Side-chain replacements in a minibinder against a Streptomyces DNA-binding protein

The target is a DNA-binding protein from Streptomyces, possibly a single domain of it.

Target sequence: MADDAYLLLLPDRHPLLGAAMAAVGPLDCAETPAVQGWLSAHGVQASSEQVRILPADAEVLIPEDAERLPVPLSEEEAVRVQQECAPASLTDMERQLLDFRDTTQGWEALVHRALKAGIPAPRIVQLTGLDPQEIGRLTRN

Starting binder sequence: DKIKFKSESYLIQLLQNGLEAAKNGDEEYMEHYRKIVENLDDSYSYYIMLGYRIISLYEIRKAQ

The predicted pose of the binder on its target:
Amino acid sequence: MADDAYLLLLPDRHPLLGAAMAAVGPLDCAETPAVQGWLSAHGVQASSEQVRILPADAEVLIPEDAERLPVPLSEEEAVRVQQECAPASLTDMERQLLDFRDTTQGWEALVHRALKAGIPAPRIVQLTGLDPQEIGRLTRN
Amino acid sequence: DKIKFKSESYLIQLLQNGLEAAKNGDEEYMEHYRKIVENLDDSYSYYIMLGYRIISLYEIRKAQ
Repeated sequence: MADDAYLLLLPDRHPLLGAAMAAVGPLDCAETPAVQGWLSAHGVQASSEQVRILPADAEVLIPEDAERLPVPLSEEEAVRVQQECAPASLTDMERQLLDFRDTTQGWEALVHRALKAGIPAPRIVQLTGLDPQEIGRLTRN
Repeated sequence: DKIKFKSESYLIQLLQNGLEAAKNGDEEYMEHYRKIVENLDDSYSYYIMLGYRIISLYEIRKAQ
């Protein structure tokens, strides 16, 4: 069926899920009374960053408390939505995770204790994201 | 049944949302996130590993 998406309203703090409704180009559903009423009831416009669209097959990602409205999409519209839902790169995500690790107090001491207790370095790599050269640096210090 | 997505981009979105929740201390979303990671299809081994790294860092920070 061609009705395989959700419009979402996300809180200001987490506008990462799906694609901005305005970014996917024209959608036939946007002109329907159901969508117009939903936008009006929440005091937002289709151009708002918090108004997202997500293919229904990714429904599991939606937080339980997020406002959602099922909408139909044509096959062409569904392709545009899926393309726009992939704006981030894996490399970008990996860099952000390393930055998060580096700002987490105590992770180096935890790694040091694990090494001293005899946990194998490959296991520590798996748990921390350090590469083997980084583990070697921590054991030298 | 294990969770499988049509597009790898949804795995990346999952990780980004989990990381943001961890930064913000959003315990409710972290629990939702953990359930997804635990049920990802085994073919996503690298993404599962990254998923657990985010959980581990969150738990370390929470314990501080």

Nothing here is measured: all structures and effects on binding are computed predictions.

1. Problem: The binder's Tyr10, in helix 1, rests against target Pro55 and Ala58, while its Met49, in helix 3, has no steady partner. What happens with glutamate in place of each? Solution: Predicted affinity increases greatly, and this variant becomes the working design. Glu10 keeps only Ala58, Glu49 reaches target Gln126, and other binder residues gain contact with target Leu17 and Pro87. Glutamate may suit partly exposed positions, but neither replacement can be credited alone.

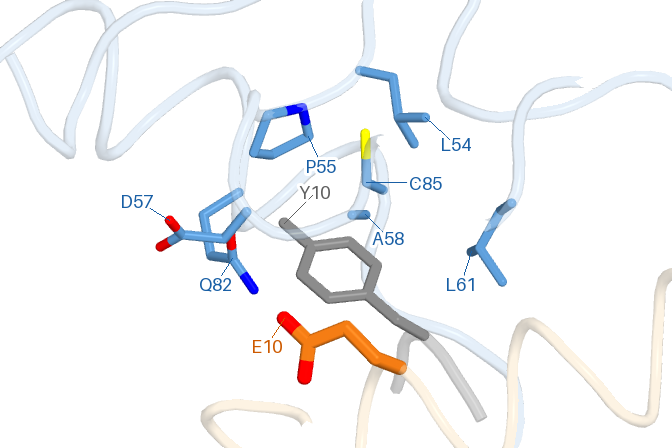
Glutamate in place of Tyr10 near target Pro55 and Ala58, with the old side chain gray, the new one orange and target residues blue. In every panel, a dashed line is a polar contact in that particular model; a bond that most other predictions lack is treated as absent in the text.

2. Problem: Leu50, in the binder's helix 3, only grazes target Leu90, Glu94 and Leu97. What does asparagine in place of Leu50 do? Solution: The variant is predicted to bind far worse. Asn50 lies against Leu97, while contacts elsewhere with target Pro87, Met93 and Gln126 disappear. A polar amide probably fits poorly among these leucines, where it sheds water with little compensation.

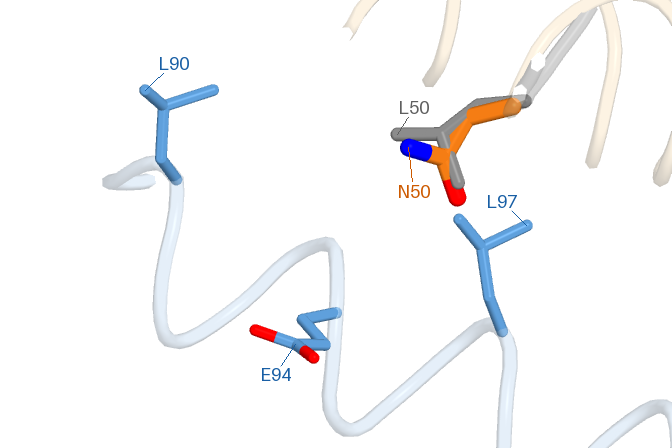
Asparagine in place of Leu50, beside target Leu90, Glu94 and Leu97.

3. Problem: Binder Glu10 touches target Ala58, and binder Arg61, in helix 3, contacts target Phe100 and hydrogen-bonds to Thr104. How does phenylalanine in place of Glu10 fare together with glutamine in place of Arg61? Solution: The pair is predicted to be strongly deleterious. Phe10 adds contacts with target Leu54, Pro55, Leu61 and Gln82, but Gln61 keeps only Phe100, and binder Lys6 loses its salt bridge to target Asp57. The lost polar interactions may outweigh the added packing, though the two replacements cannot be separated.

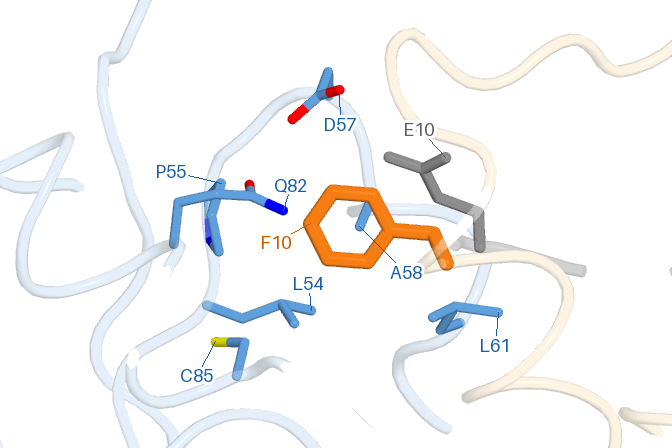
Phenylalanine in place of Glu10, with target Leu54, Pro55, Ala58, Leu61 and Gln82.

4. Problem: Binder Arg61 spans target Phe100 and Thr104. What follows from methionine in place of Arg61, with nothing else changed? Solution: Predicted affinity decreases. Met61 still meets Phe100 but no longer engages Thr104. Methionine can mimic arginine's nonpolar stem but not its hydrogen-bonding tip, which suggests that the tip matters.

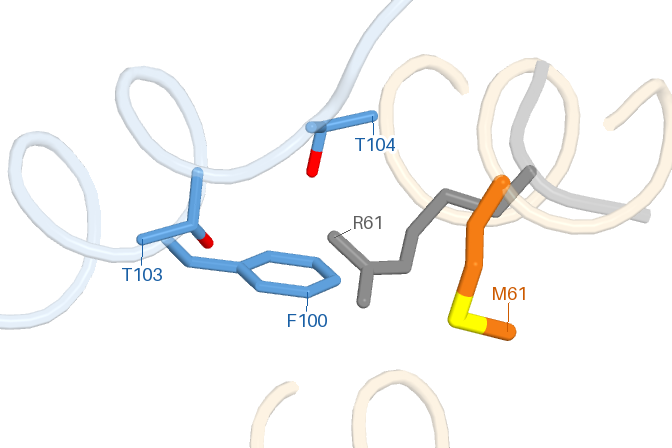
Methionine in place of Arg61, near target Phe100, Thr103 and Thr104.

5. Problem: His32, in the binder's helix 2, hydrogen-bonds to the backbone of target Val60, Leu61 and Ile62 and nestles against Ile62 and Pro63. What is the effect of tyrosine in place of His32? Solution: This variant is predicted to bind much worse, and it cannot be placed reliably on the target. Tyrosine is probably too long to reproduce the bonds made by histidine's compact ring.

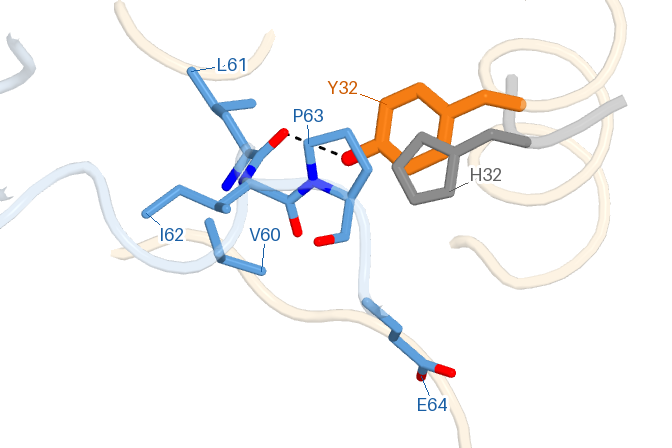
Tyrosine in place of His32, beside target Val60 through Glu64.

6. Problem: Lys23, in the binder's helix 1, leans on target Phe100. How does leucine in place of Lys23 compare? Solution: The replacement is predicted to be roughly neutral and is not kept. Leu23 also leans on Phe100; binder Glu20 gains a hydrogen bond to the backbone of target Leu16, while the contact with target Gln126 is lost. Lysine's hydrocarbon stem and leucine apparently serve the aromatic ring about equally well.

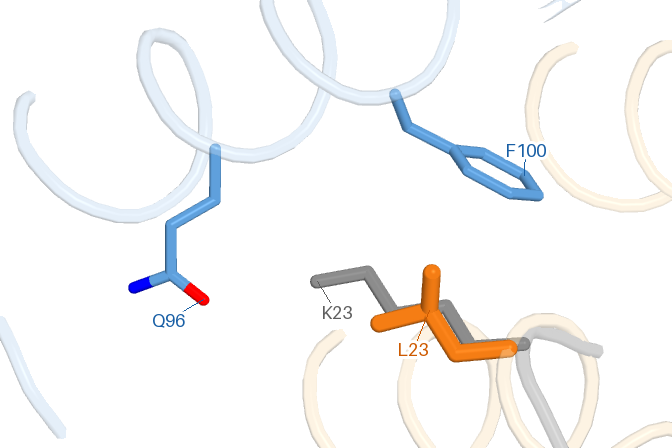
Leucine in place of Lys23, with target Gln96 and Phe100.

7. Problem: The binder's loop residue Phe5 touches target Val60, and its Leu57, in helix 3, touches target Phe100, Arg101 and Thr104. What comes of aspartate in place of Phe5 plus histidine in place of Leu57? Solution: Predicted affinity decreases sharply, and the modelled complex is too uncertain to give contacts. Both replacements bring polar groups to sites of nonpolar packing, so either or both could be responsible.

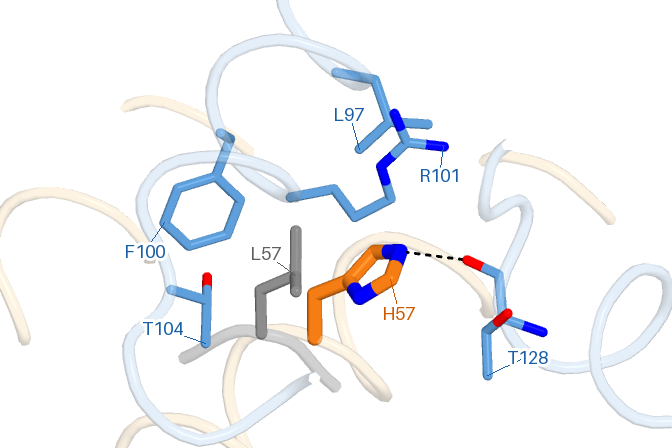
Histidine in place of Leu57, near target Phe100, Arg101 and Thr104.

8. Problem: Binder His32 bonds to the target backbone from Val60 to Ile62. What about methionine in place of His32? Solution: The change is predicted to be highly deleterious, and no dependable binding arrangement emerges. Methionine is flexible but cannot donate a side-chain hydrogen bond, so filling the space is probably not enough.

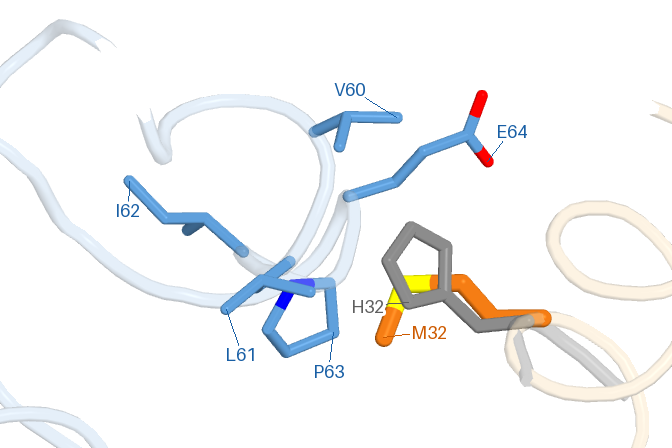
Methionine in place of His32, overlaid on the working design's pose, with target Val60 through Glu64.

9. Problem: The binder's loop residue Ile3 contacts target Val60, and its Leu15, in helix 1, contacts target Met93. How does the design respond to valine in place of Ile3 and alanine in place of Leu15? Solution: It is predicted to bind far worse. Val3 has no lasting contact, and although Ala15 still meets Met93, binder Leu19 no longer does. Shortening both side chains may loosen the packing at two patches, with each one's share unknown.

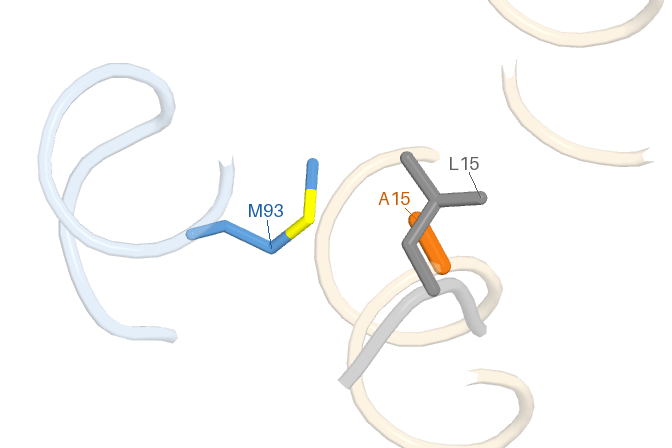
Alanine in place of Leu15, beside target Met93.

10. Problem: Binder Phe5 sits on target Val60, while binder Glu28, in helix 2, forms a salt bridge with target Arg13 and lies near the like-charged Asp65. What results from tyrosine in place of Phe5 and glutamine in place of Glu28? Solution: A large decrease in affinity is predicted, with the binder's placement left uncertain. Glutamine cannot form the salt bridge, and tyrosine adds a hydroxyl near a nonpolar contact; either might outweigh any relief of charge repulsion.

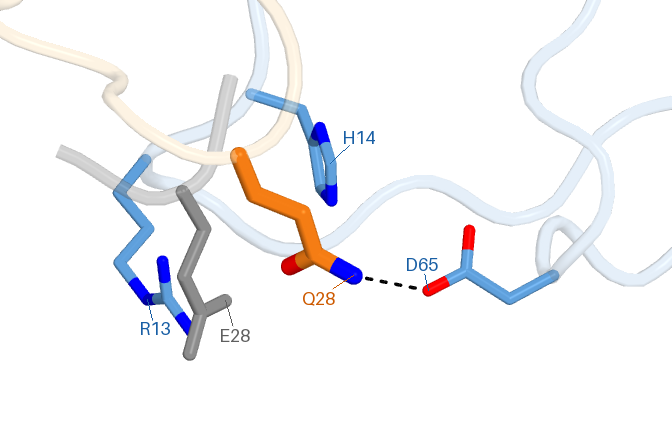
Glutamine in place of Glu28, with target Arg13, His14 and Asp65.

11. Problem: Leu19, in the binder's helix 1, fits among target Met93, Gln96, Leu97 and Phe100. What does glutamate in place of Leu19 do? Solution: The variant is predicted to bind worse. Glu19 retains the same neighbors, while contacts elsewhere with target Gln126 and Thr128 drop away. The likely cost is burying a charge in a mostly hydrophobic patch.

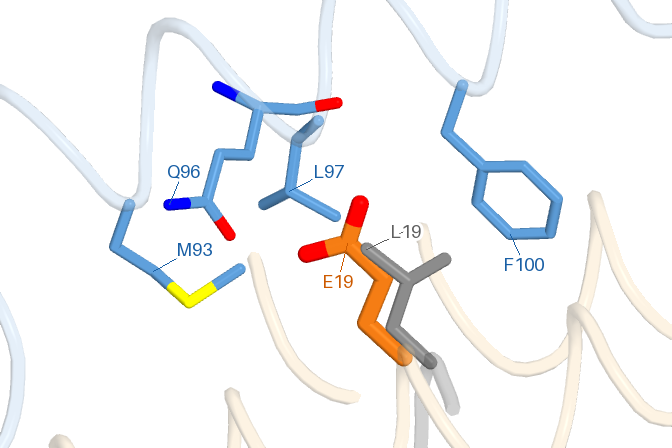
Glutamate in place of Leu19, among target Met93, Gln96, Leu97 and Phe100.

12. Problem: In the binder's helix 2, Met30 makes no consistent target contact, whereas His32 holds the target's Val60 to Pro63 stretch. What happens with isoleucine in place of Met30 and glutamate in place of His32? Solution: Together they are predicted to be strongly deleterious, and no trustworthy complex results. Charged glutamate cannot donate hydrogen bonds to backbone carbonyls, a plausible cause, though the branched isoleucine could also disturb the helix.

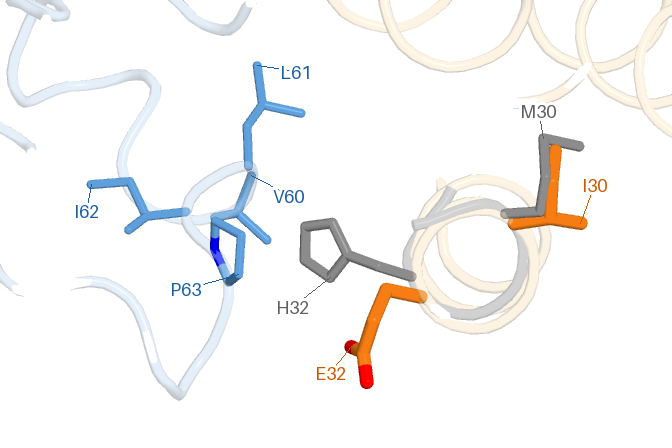
Glutamate in place of His32 and isoleucine in place of Met30, with target Val60 through Pro63.

13. Problem: Binder Leu15 meets target Met93, and binder Leu57 meets target Phe100, Arg101 and Thr104. How do aspartate in place of Leu15 and isoleucine in place of Leu57 fare? Solution: Predicted affinity decreases steeply. Asp15 stays against Met93, Ile57 trades Thr104 for target Leu97, and contacts elsewhere with target His14, Pro15 and Met93 are lost. A charge against methionine seems the likelier problem, but isoleucine may contribute.

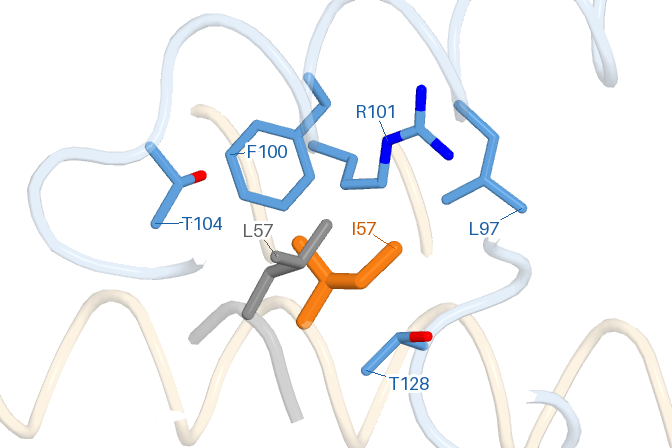
Isoleucine in place of Leu57, near target Leu97, Phe100, Arg101 and Thr104.

14. Problem: Binder Leu57 lies against target Phe100, Arg101 and Thr104. What is the effect of glycine in place of Leu57 alone? Solution: The variant is predicted to bind better and becomes the working design. Gly57 only brushes Phe100 and Thr104. Binder Leu50 now settles on target Leu97, which binder Arg53 leaves, and binder Tyr52 reaches target Leu127. Although glycine usually destabilizes helices, removing bulk here may let helix 3 seat more favorably.

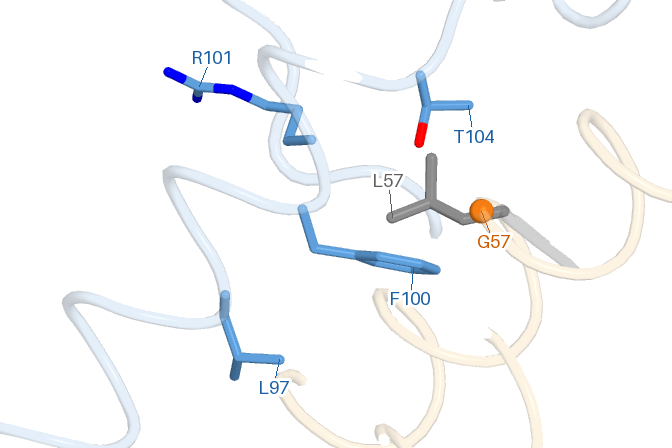
Glycine in place of Leu57, near target Leu97, Phe100, Arg101 and Thr104.

15. Problem: Binder Glu49 now makes only glancing contact with target Gln126. What follows from leucine in place of Glu49? Solution: The replacement is predicted to be severely deleterious. Leu49 contacts target Leu127, binder Tyr52 loses that partner, and binder Arg53 shifts from target Thr128 and Gly129 to Leu110 and Arg101. The new hydrophobic contact may pull helix 3 into a poorer position, where the two arginines repel.

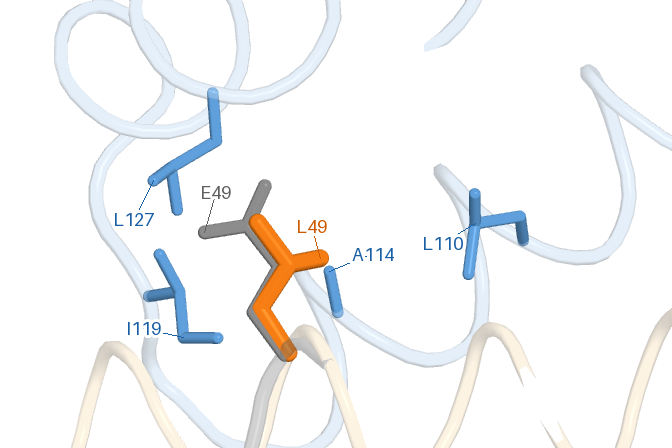
Leucine in place of Glu49, with the earlier binder overlaid on the new pose, near target Leu110, Ala114, Ile119 and Leu127.

16. Problem: Binder His32 still bonds to the backbone of target Val60, Leu61 and Ile62 and touches Pro63. How does leucine in place of His32 compare? Solution: The variant is predicted to bind far worse, with no well-defined position on the target. Leucine is close to histidine in size but its side chain cannot hydrogen-bond, again suggesting that the backbone bonds matter.

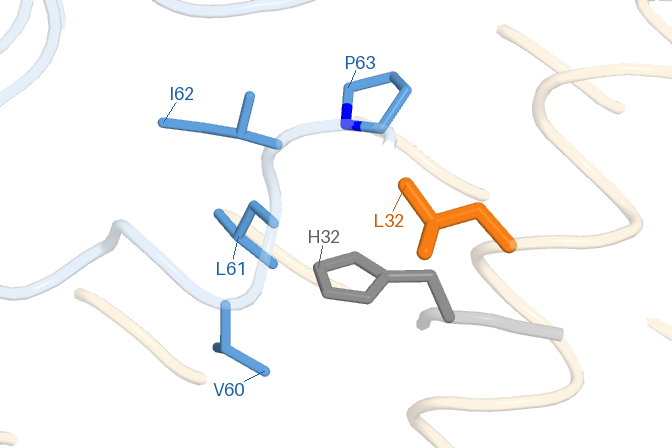
Leucine in place of His32, beside target Val60 through Pro63.

The best design overall is variant 14, carrying glutamate in place of Tyr10, glutamate in place of Met49 and glycine in place of Leu57. It is predicted to bind far better than the starting design, and its interface is modelled with confidence.

Final binder sequence: DKIKFKSESELIQLLQNGLEAAKNGDEEYMEHYRKIVENLDDSYSYYIELGYRIISGYEIRKAQ

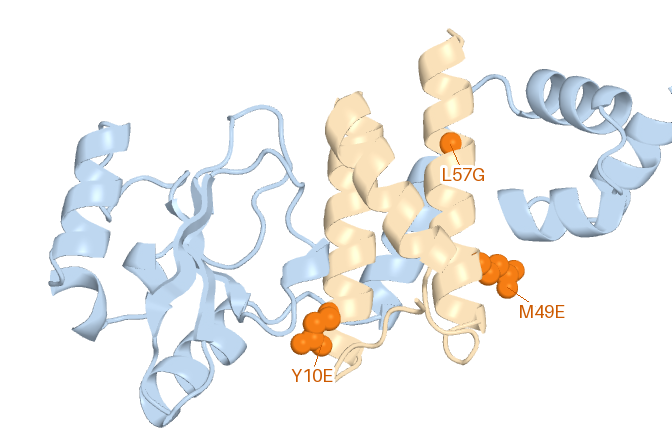
The final complex, with the target pale blue, the binder pale orange and the side chains that differ from the start as orange spheres.

What does this target want from a binder? The predictions favor histidine at binder position 32, bonded to the target backbone from Val60 to Ile62; tyrosine, methionine and leucine each do far worse there. Along the target helix bearing Met93, Leu97 and Phe100, they favor leucine at binder positions 19 and 50, and arginine at 61 to reach target Thr104. Position 23 accepts lysine or leucine. The binder's nonpolar Ile3, Phe5 and Leu15 and its salt-bridging Glu28 also look worth keeping, though that evidence comes only from paired replacements.

Elsewhere on the binder, the predictions favor glycine over leucine at 57, glutamate over leucine at 49 and, less certainly, glutamate at 10. They argue against putting polar groups into the hydrophobic patch, giving up the hydrogen bonds of His32 or Arg61, and adding hydrophobic contacts at the expense of the surrounding fit.